Student: The target is a YopX protein domain-containing protein.

Target sequence: MKNYKAWDKVNKEIVDISFIDFKNKAIVSNYWRYGNSKLLSFEDVDFIECTNMRDRDGSLIYDGDILRFEDKLGTYYSYVYQEPSGEWKVDGLSLYDYSPILEKVGNKFENHNLLKESN

Starting nanobody, numbered sequentially along its chain: QVQLQESGGGLVQAGGSLRLSCATSTHLSSINTMAWFRQAPGKEREFVAVLNLGDGSTDYANSVKNRFTISRDNAKNTVYLQMNSLKPEDTAVYYCAATNARRPFYRSRYYLNWGQGTQVTVSS

Computed backbone of the complex, before any changes:
Amino acid sequence: MKNYKAWDKVNKEIVDISFIDFKNKAIVSNYWRYGNSKLLSFEDVDFIECTNMRDRDGSLIYDGDILRFEDKLGTYYSYVYQEPSGEWKVDGLSLYDYSPILEKVGNKFENHNLLKESN
Amino acid sequence: QVQLQESGGGLVQAGGSLRLSCATSTHLSSINTMAWFRQAPGKEREFVAVLNLGDGSTDYANSVKNRFTISRDNAKNTVYLQMNSLKPEDTAVYYCAATNARRPFYRSRYYLNWGQGTQVTVSS
């Protein structure tokens, strides 16, 4: 089973998925900080697929994660996306080839401002 | 994967000119960015010039600005580096590189597709 996270569109946060109830079209996320399980309808979430690739620091990369390019004339950011073929990309580049030399710094759901700062 | 082949290097007197060529194995329309780098003995590869094949924009290292010009010939699937007013300090192996990144890269580490290089030697 592929590792997934979910973007909670209502509360604007990324949650881990403990259980998926396909019959009731809902996910369960355990929030130990709040002391309660969180039940989310499929309509209120976007699923976030793991690419199974790691950045330069060994962190797992998920769909929509933001990677940083540090170049001589400036720093810029691009997010990870999947093409219809199933290939993972960042800035038009193969994620397989580039992830080992790039640093994950956020994701497009929580850190969209970084993408605007890339000119 | 696109293959790149440099040519046009050689020995030239200071003040002279050379034109380097970088032939590509694909149409240039399938490539977003091409760049020239150079490497003198004992030094790291340094940026020389970059061409965005989509919008035609260019940029140059300060040390070569107004002396070097990067250009293209789509019919020949070739990118050029015209080098004028050559100096002994321009002596290096010149490499072309390609990327489909959405912006030009100025650090060589971000180019994963390289030619094999052509030697340029400028005598005083």

Tutor: All structures and binding outcomes here are computed predictions, not measurements.

Student: What do the binder mutations R109Y and Y110F in CDR3 do?

Tutor: Together they are predicted to be very damaging. Originally, binder R109 hydrogen-bonds to the target's I101 backbone, near the like-charged target R56. Binder Y110 lies against target F69, E70, D71 and I101, with hydrogen bonds to E70 and Y98. The variant has no reliable pose, and neither mutation can be singled out.

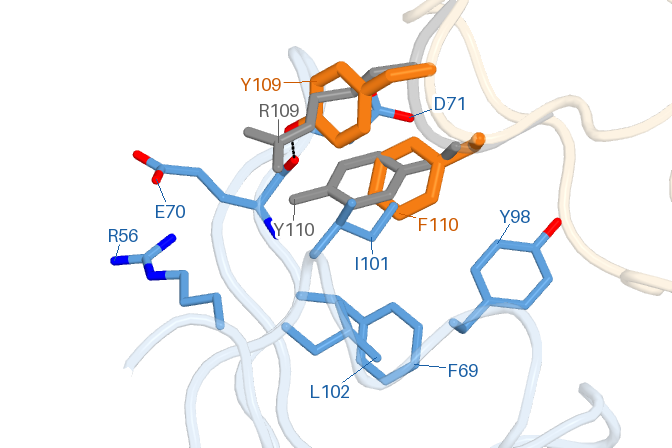
R109Y and Y110F near target R56, E70 and I101, with old side chains gray, new ones orange and target residues blue. These views use one predicted model apiece and draw its polar contacts as dashes; the text follows the consensus of the predictions, so the two can differ.

Student: What about F105M with Y106L?

Tutor: Predicted affinity is far lower. Binder F105 normally nestles among target F69, Y76 and L93, while binder Y106 meets target D71 and L73. Removing both rings may spoil that fit, but the new contacts are uncertain.

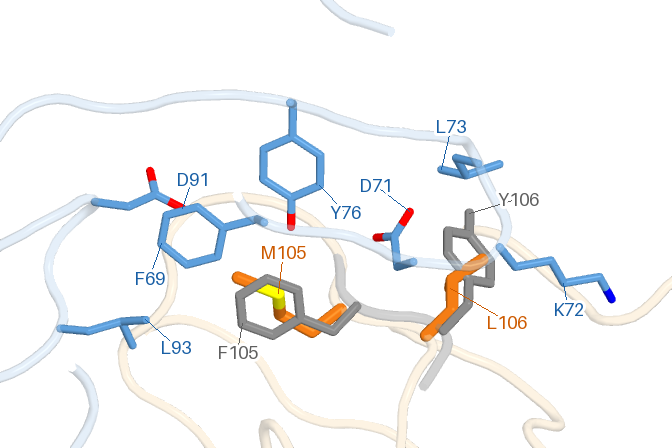
F105M and Y106L with target F69, D71, L73, Y76 and L93.

Student: And Y106T alone?

Tutor: It is predicted to be damaging. Threonine keeps the backbone hydrogen bond to target D71 and the contact with L73, and adds a side-chain bond to D71. However, binder F105 trades target L93 for D71, binder R107 leaves target K72, and binder Y110 leaves target D71. Those losses may outweigh the gains.

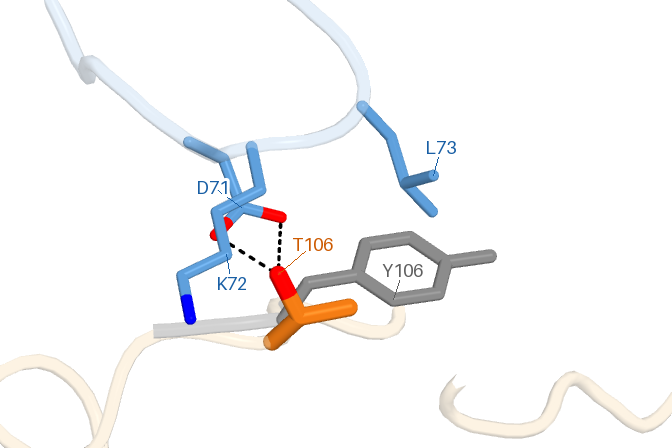
Y106T beside target D71, K72 and L73.

Student: How does Y106F with Y110F fare?

Tutor: This step gives much lower predicted affinity, with no dependable pose. Only the hydroxyls are removed, so at least one probably matters, perhaps the one linking binder Y110 to the target's E70 backbone.

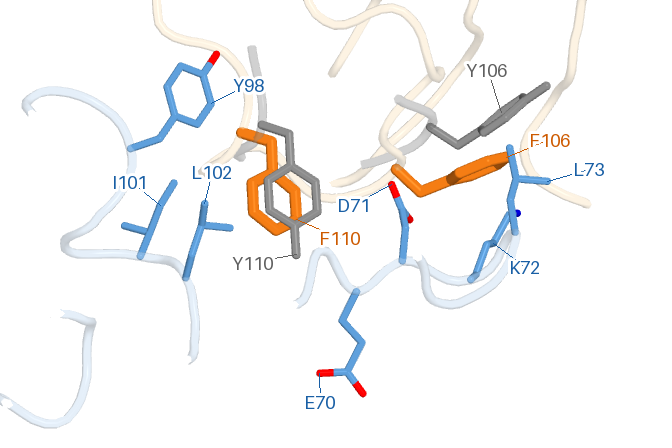
Y106F and Y110F with target E70, D71, L73 and Y98.

Student: What follows from T99W with R103H?

Tutor: The pair is predicted to be severely damaging. Binder T99 only grazes target L93 and Y98, and binder R103 rests on target Y76. The variant cannot be placed reliably, so the cause stays open.

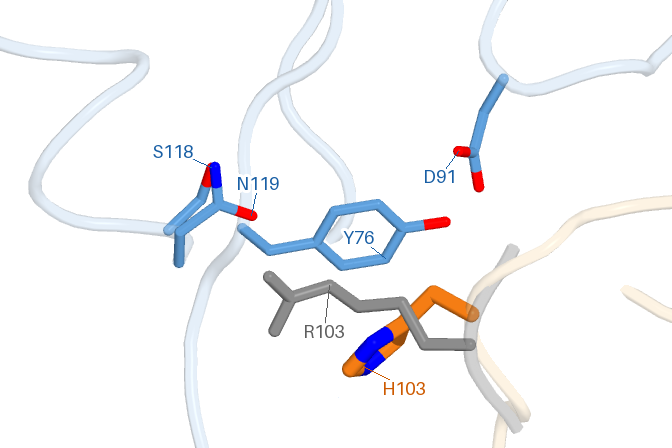
R103H near target Y76 and D91.

Student: And Y106E?

Tutor: Predicted affinity is much lower, and no clear pose emerges. The original tyrosine touches target D71, so a glutamate there may be repelled by its negative charge.

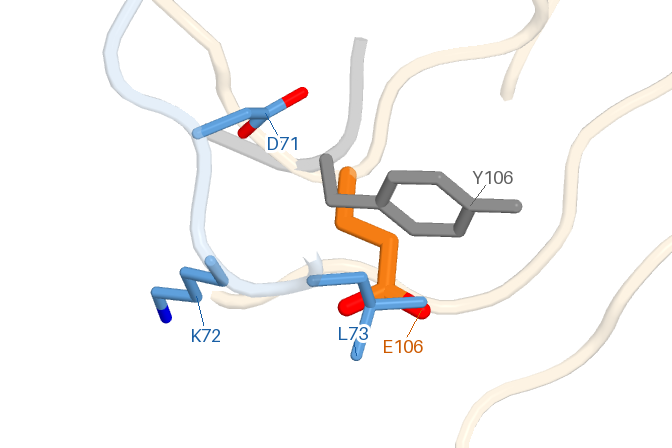
Y106E laid onto the earlier design's pose, beside target D71, K72 and L73.

Student: What about R102N with Y110W?

Tutor: They are predicted to be highly damaging, so the starting design remains the running best. Binder R102 loses its positive charge beside target D91, and tryptophan may fit poorly in the tyrosine's place by target F69 and E70. Without a trustworthy pose, both are conjectures.

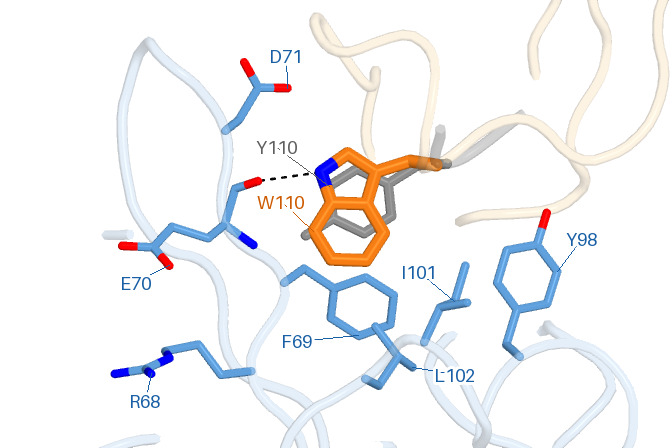
Y110W among target F69, E70, Y98 and I101.

Student: How about N100T with Y106Q?

Tutor: This step is predicted to be advantageous and becomes the running best. Binder N100 only brushes target D91, G92 and L93, whereas threonine hydrogen-bonds to the G92 backbone. The uncharged binder Q106 keeps the backbone bond to target D71 and lies against K72 and L73. Elsewhere, binder R103 gains a backbone bond to target D91, binder F105 swaps target L93 for D71, and binder Y110 shifts its packing from target D71 to Y98. Neither mutation can take sole credit.

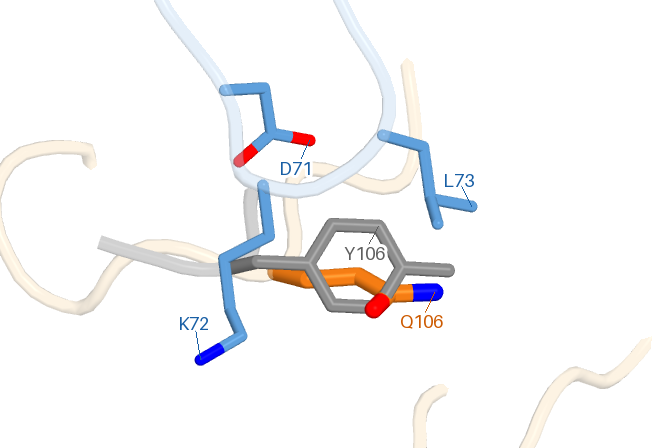
Y106Q beside target D71, K72 and L73.

Student: What does L112G do on that background?

Tutor: Predicted affinity is higher, and the mutation is carried forward. Leucine leans on target D97 and Y98, while glycine scarcely reaches Y98. The contacts do not explain the gain.

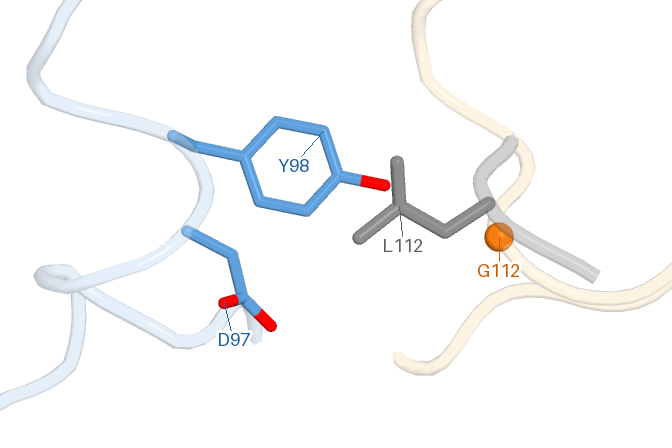
L112G next to target D97 and Y98.

Student: And F105L?

Tutor: That mutation is predicted to be very damaging. Phenylalanine contacts target F69 and D71, whereas leucine contacts D71 and Y76. Losing the aromatic pairing with F69 is a plausible cause.

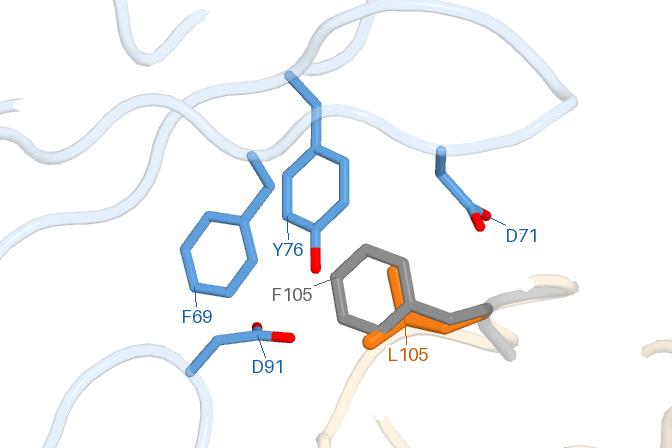
F105L with target F69, D71 and Y76.

Student: What happens with T100S and A101V?

Tutor: Predicted affinity is far lower, and the pose is unresolved. Serine could in principle keep threonine's bond to target G92, while valine may be too bulky where alanine meets target L93. This step cannot separate their effects.

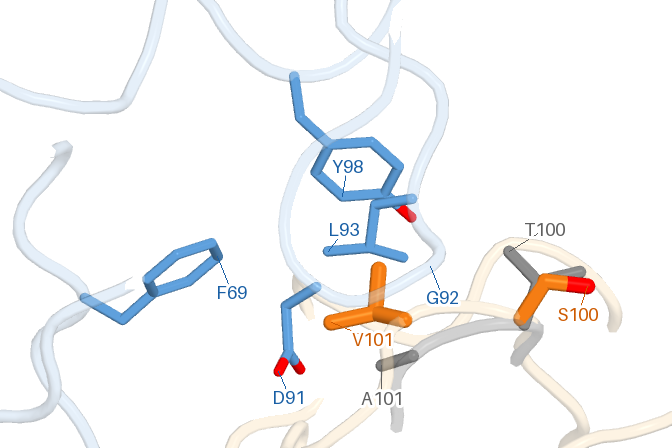
T100S and A101V laid onto the earlier design's pose, near target G92 and L93.

Student: And R107S?

Tutor: It is predicted to be advantageous and joins the running best. Both residues sit against target D71 and bond to it through their backbone, so arginine's charge seems dispensable here. The unchanged contacts leave the improvement unexplained.

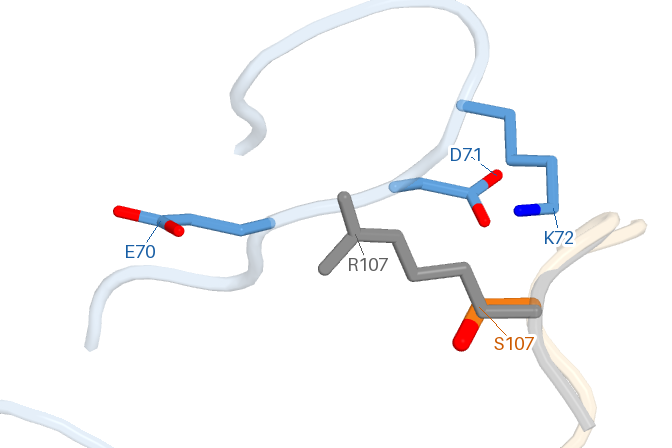
R107S by target E70, D71 and K72.

Student: What about D55S, in CDR2?

Tutor: Predicted affinity is about the same, so the running best stands. Neither residue makes lasting contact with the target.

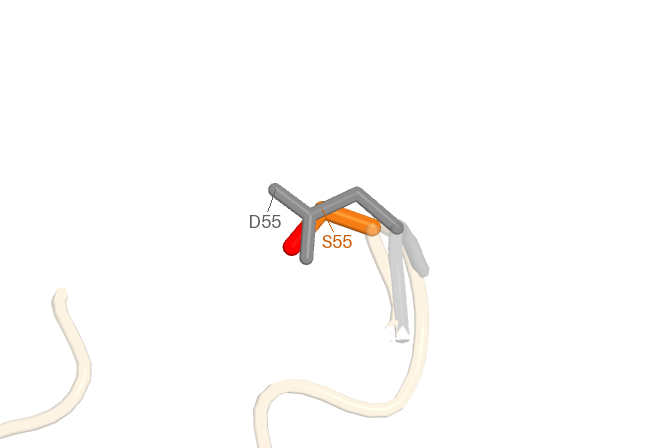
D55S, with no target residue close enough to draw.

Student: How does A101F fare?

Tutor: It is predicted to be severely damaging, leaving no convincing pose. Alanine fits against target L93, where there is probably no room for a larger side chain. The earlier step containing A101V is consistent with that.

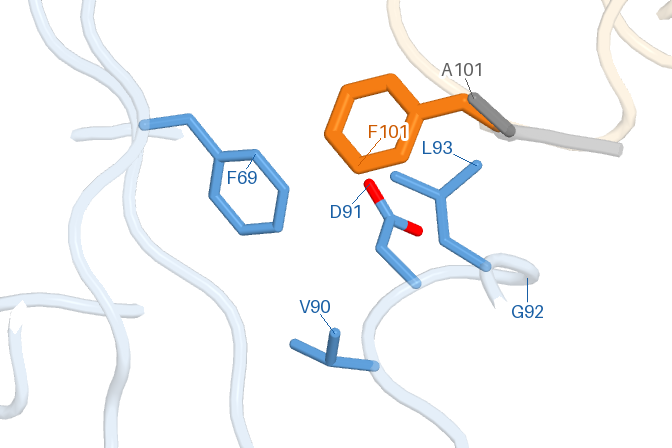
A101F near target F69, G92 and L93.

Student: And R103G?

Tutor: Much lower predicted affinity results. Arginine lies against target Y76 and bonds through its backbone to target D91. Glycine removes the side chain and may loosen the loop, though the variant's placement is uncertain.

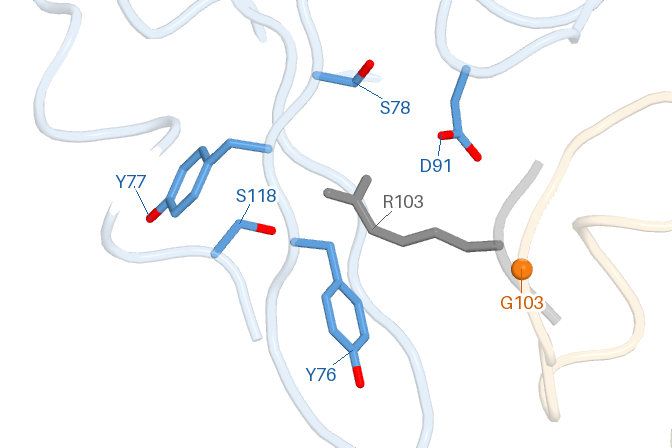
R103G laid onto the earlier design's pose, near target Y76 and D91.

Student: What does R109Q do?

Tutor: It is predicted to be tolerated, but is not carried forward. In the running best, arginine only skims target E70, Y98 and I101. Glutamine bonds to the E70 backbone and rests on I101, while binder S107 adds a bond to target D71 and binder Y110 reaches target I101. These extra contacts bring no clear benefit.

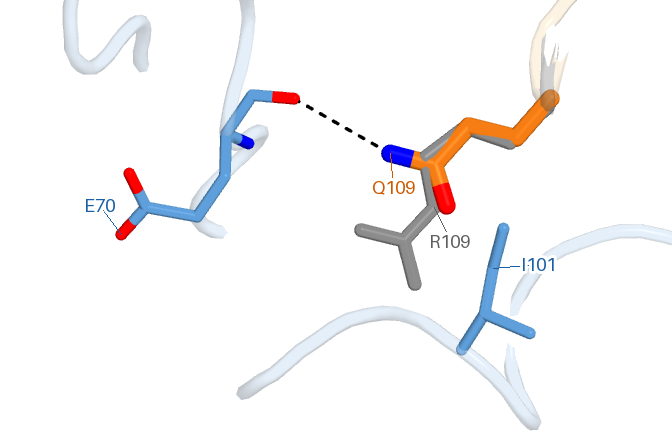
R109Q with target E70 and I101.

Student: And S108D?

Tutor: Predicted affinity is essentially unchanged, and serine stays. Neither side chain steadily engages the target, which may be why the charge matters little.

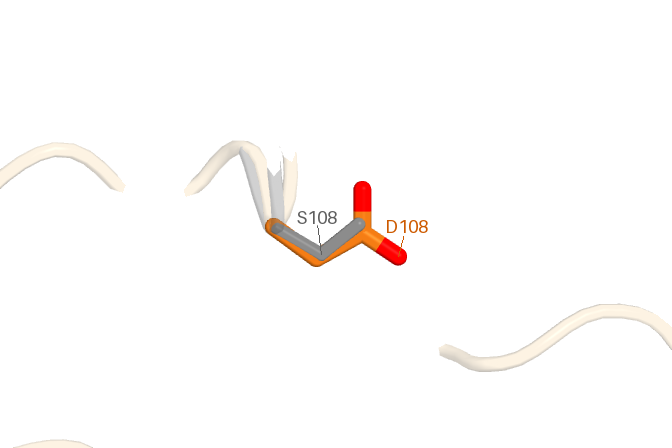
S108D, with no target residue near enough to show.

Student: Which design is best overall?

Tutor: The one carrying N100T, Y106Q, R107S and L112G, with far higher predicted affinity than the start and a confidently modelled interface.

Final sequence: QVQLQESGGGLVQAGGSLRLSCATSTHLSSINTMAWFRQAPGKEREFVAVLNLGDGSTDYANSVKNRFTISRDNAKNTVYLQMNSLKPEDTAVYYCAATTARRPFQSSRYYGNWGQGTQVTVSS

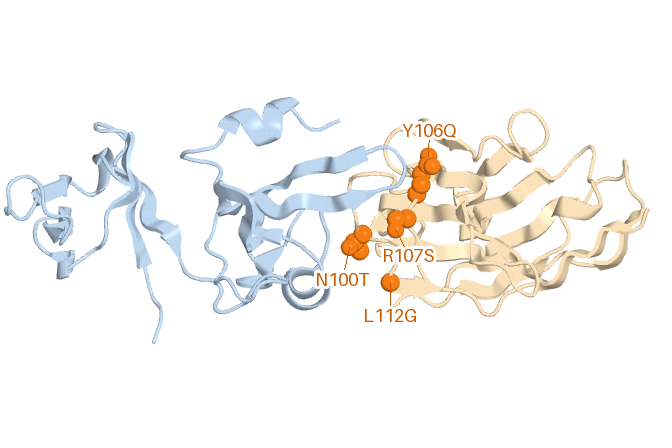
The final complex, with the target pale blue, the binder pale orange and side chains that differ from the start as orange spheres.

Student: So what does this target want from a binder?

Tutor: The predictions favor an interface carried by CDR3. On one side, binder T100 bonds to the target's G92 backbone, a small A101 fits against target L93, binder R102 engages target Y81 and D91, and the long R103 reaches target Y76.

On the other, they favor aromatic binder F105 and Y110 against target F69, with the tyrosine also bonding to the target's E70 backbone, although Y110 is never mutated alone. Neutral, polar Q106 and S107 on the binder hold target D71 through their backbones. Glycine is preferred to leucine at binder position 112, while positions 55, 108 and 109 each tolerate a polar substitution.

In the binder, the predictions argue against bulk at 101, glycine at 103, leucine at 105, and glutamate or threonine at 106, and they suggest caution in replacing R102 or Y110.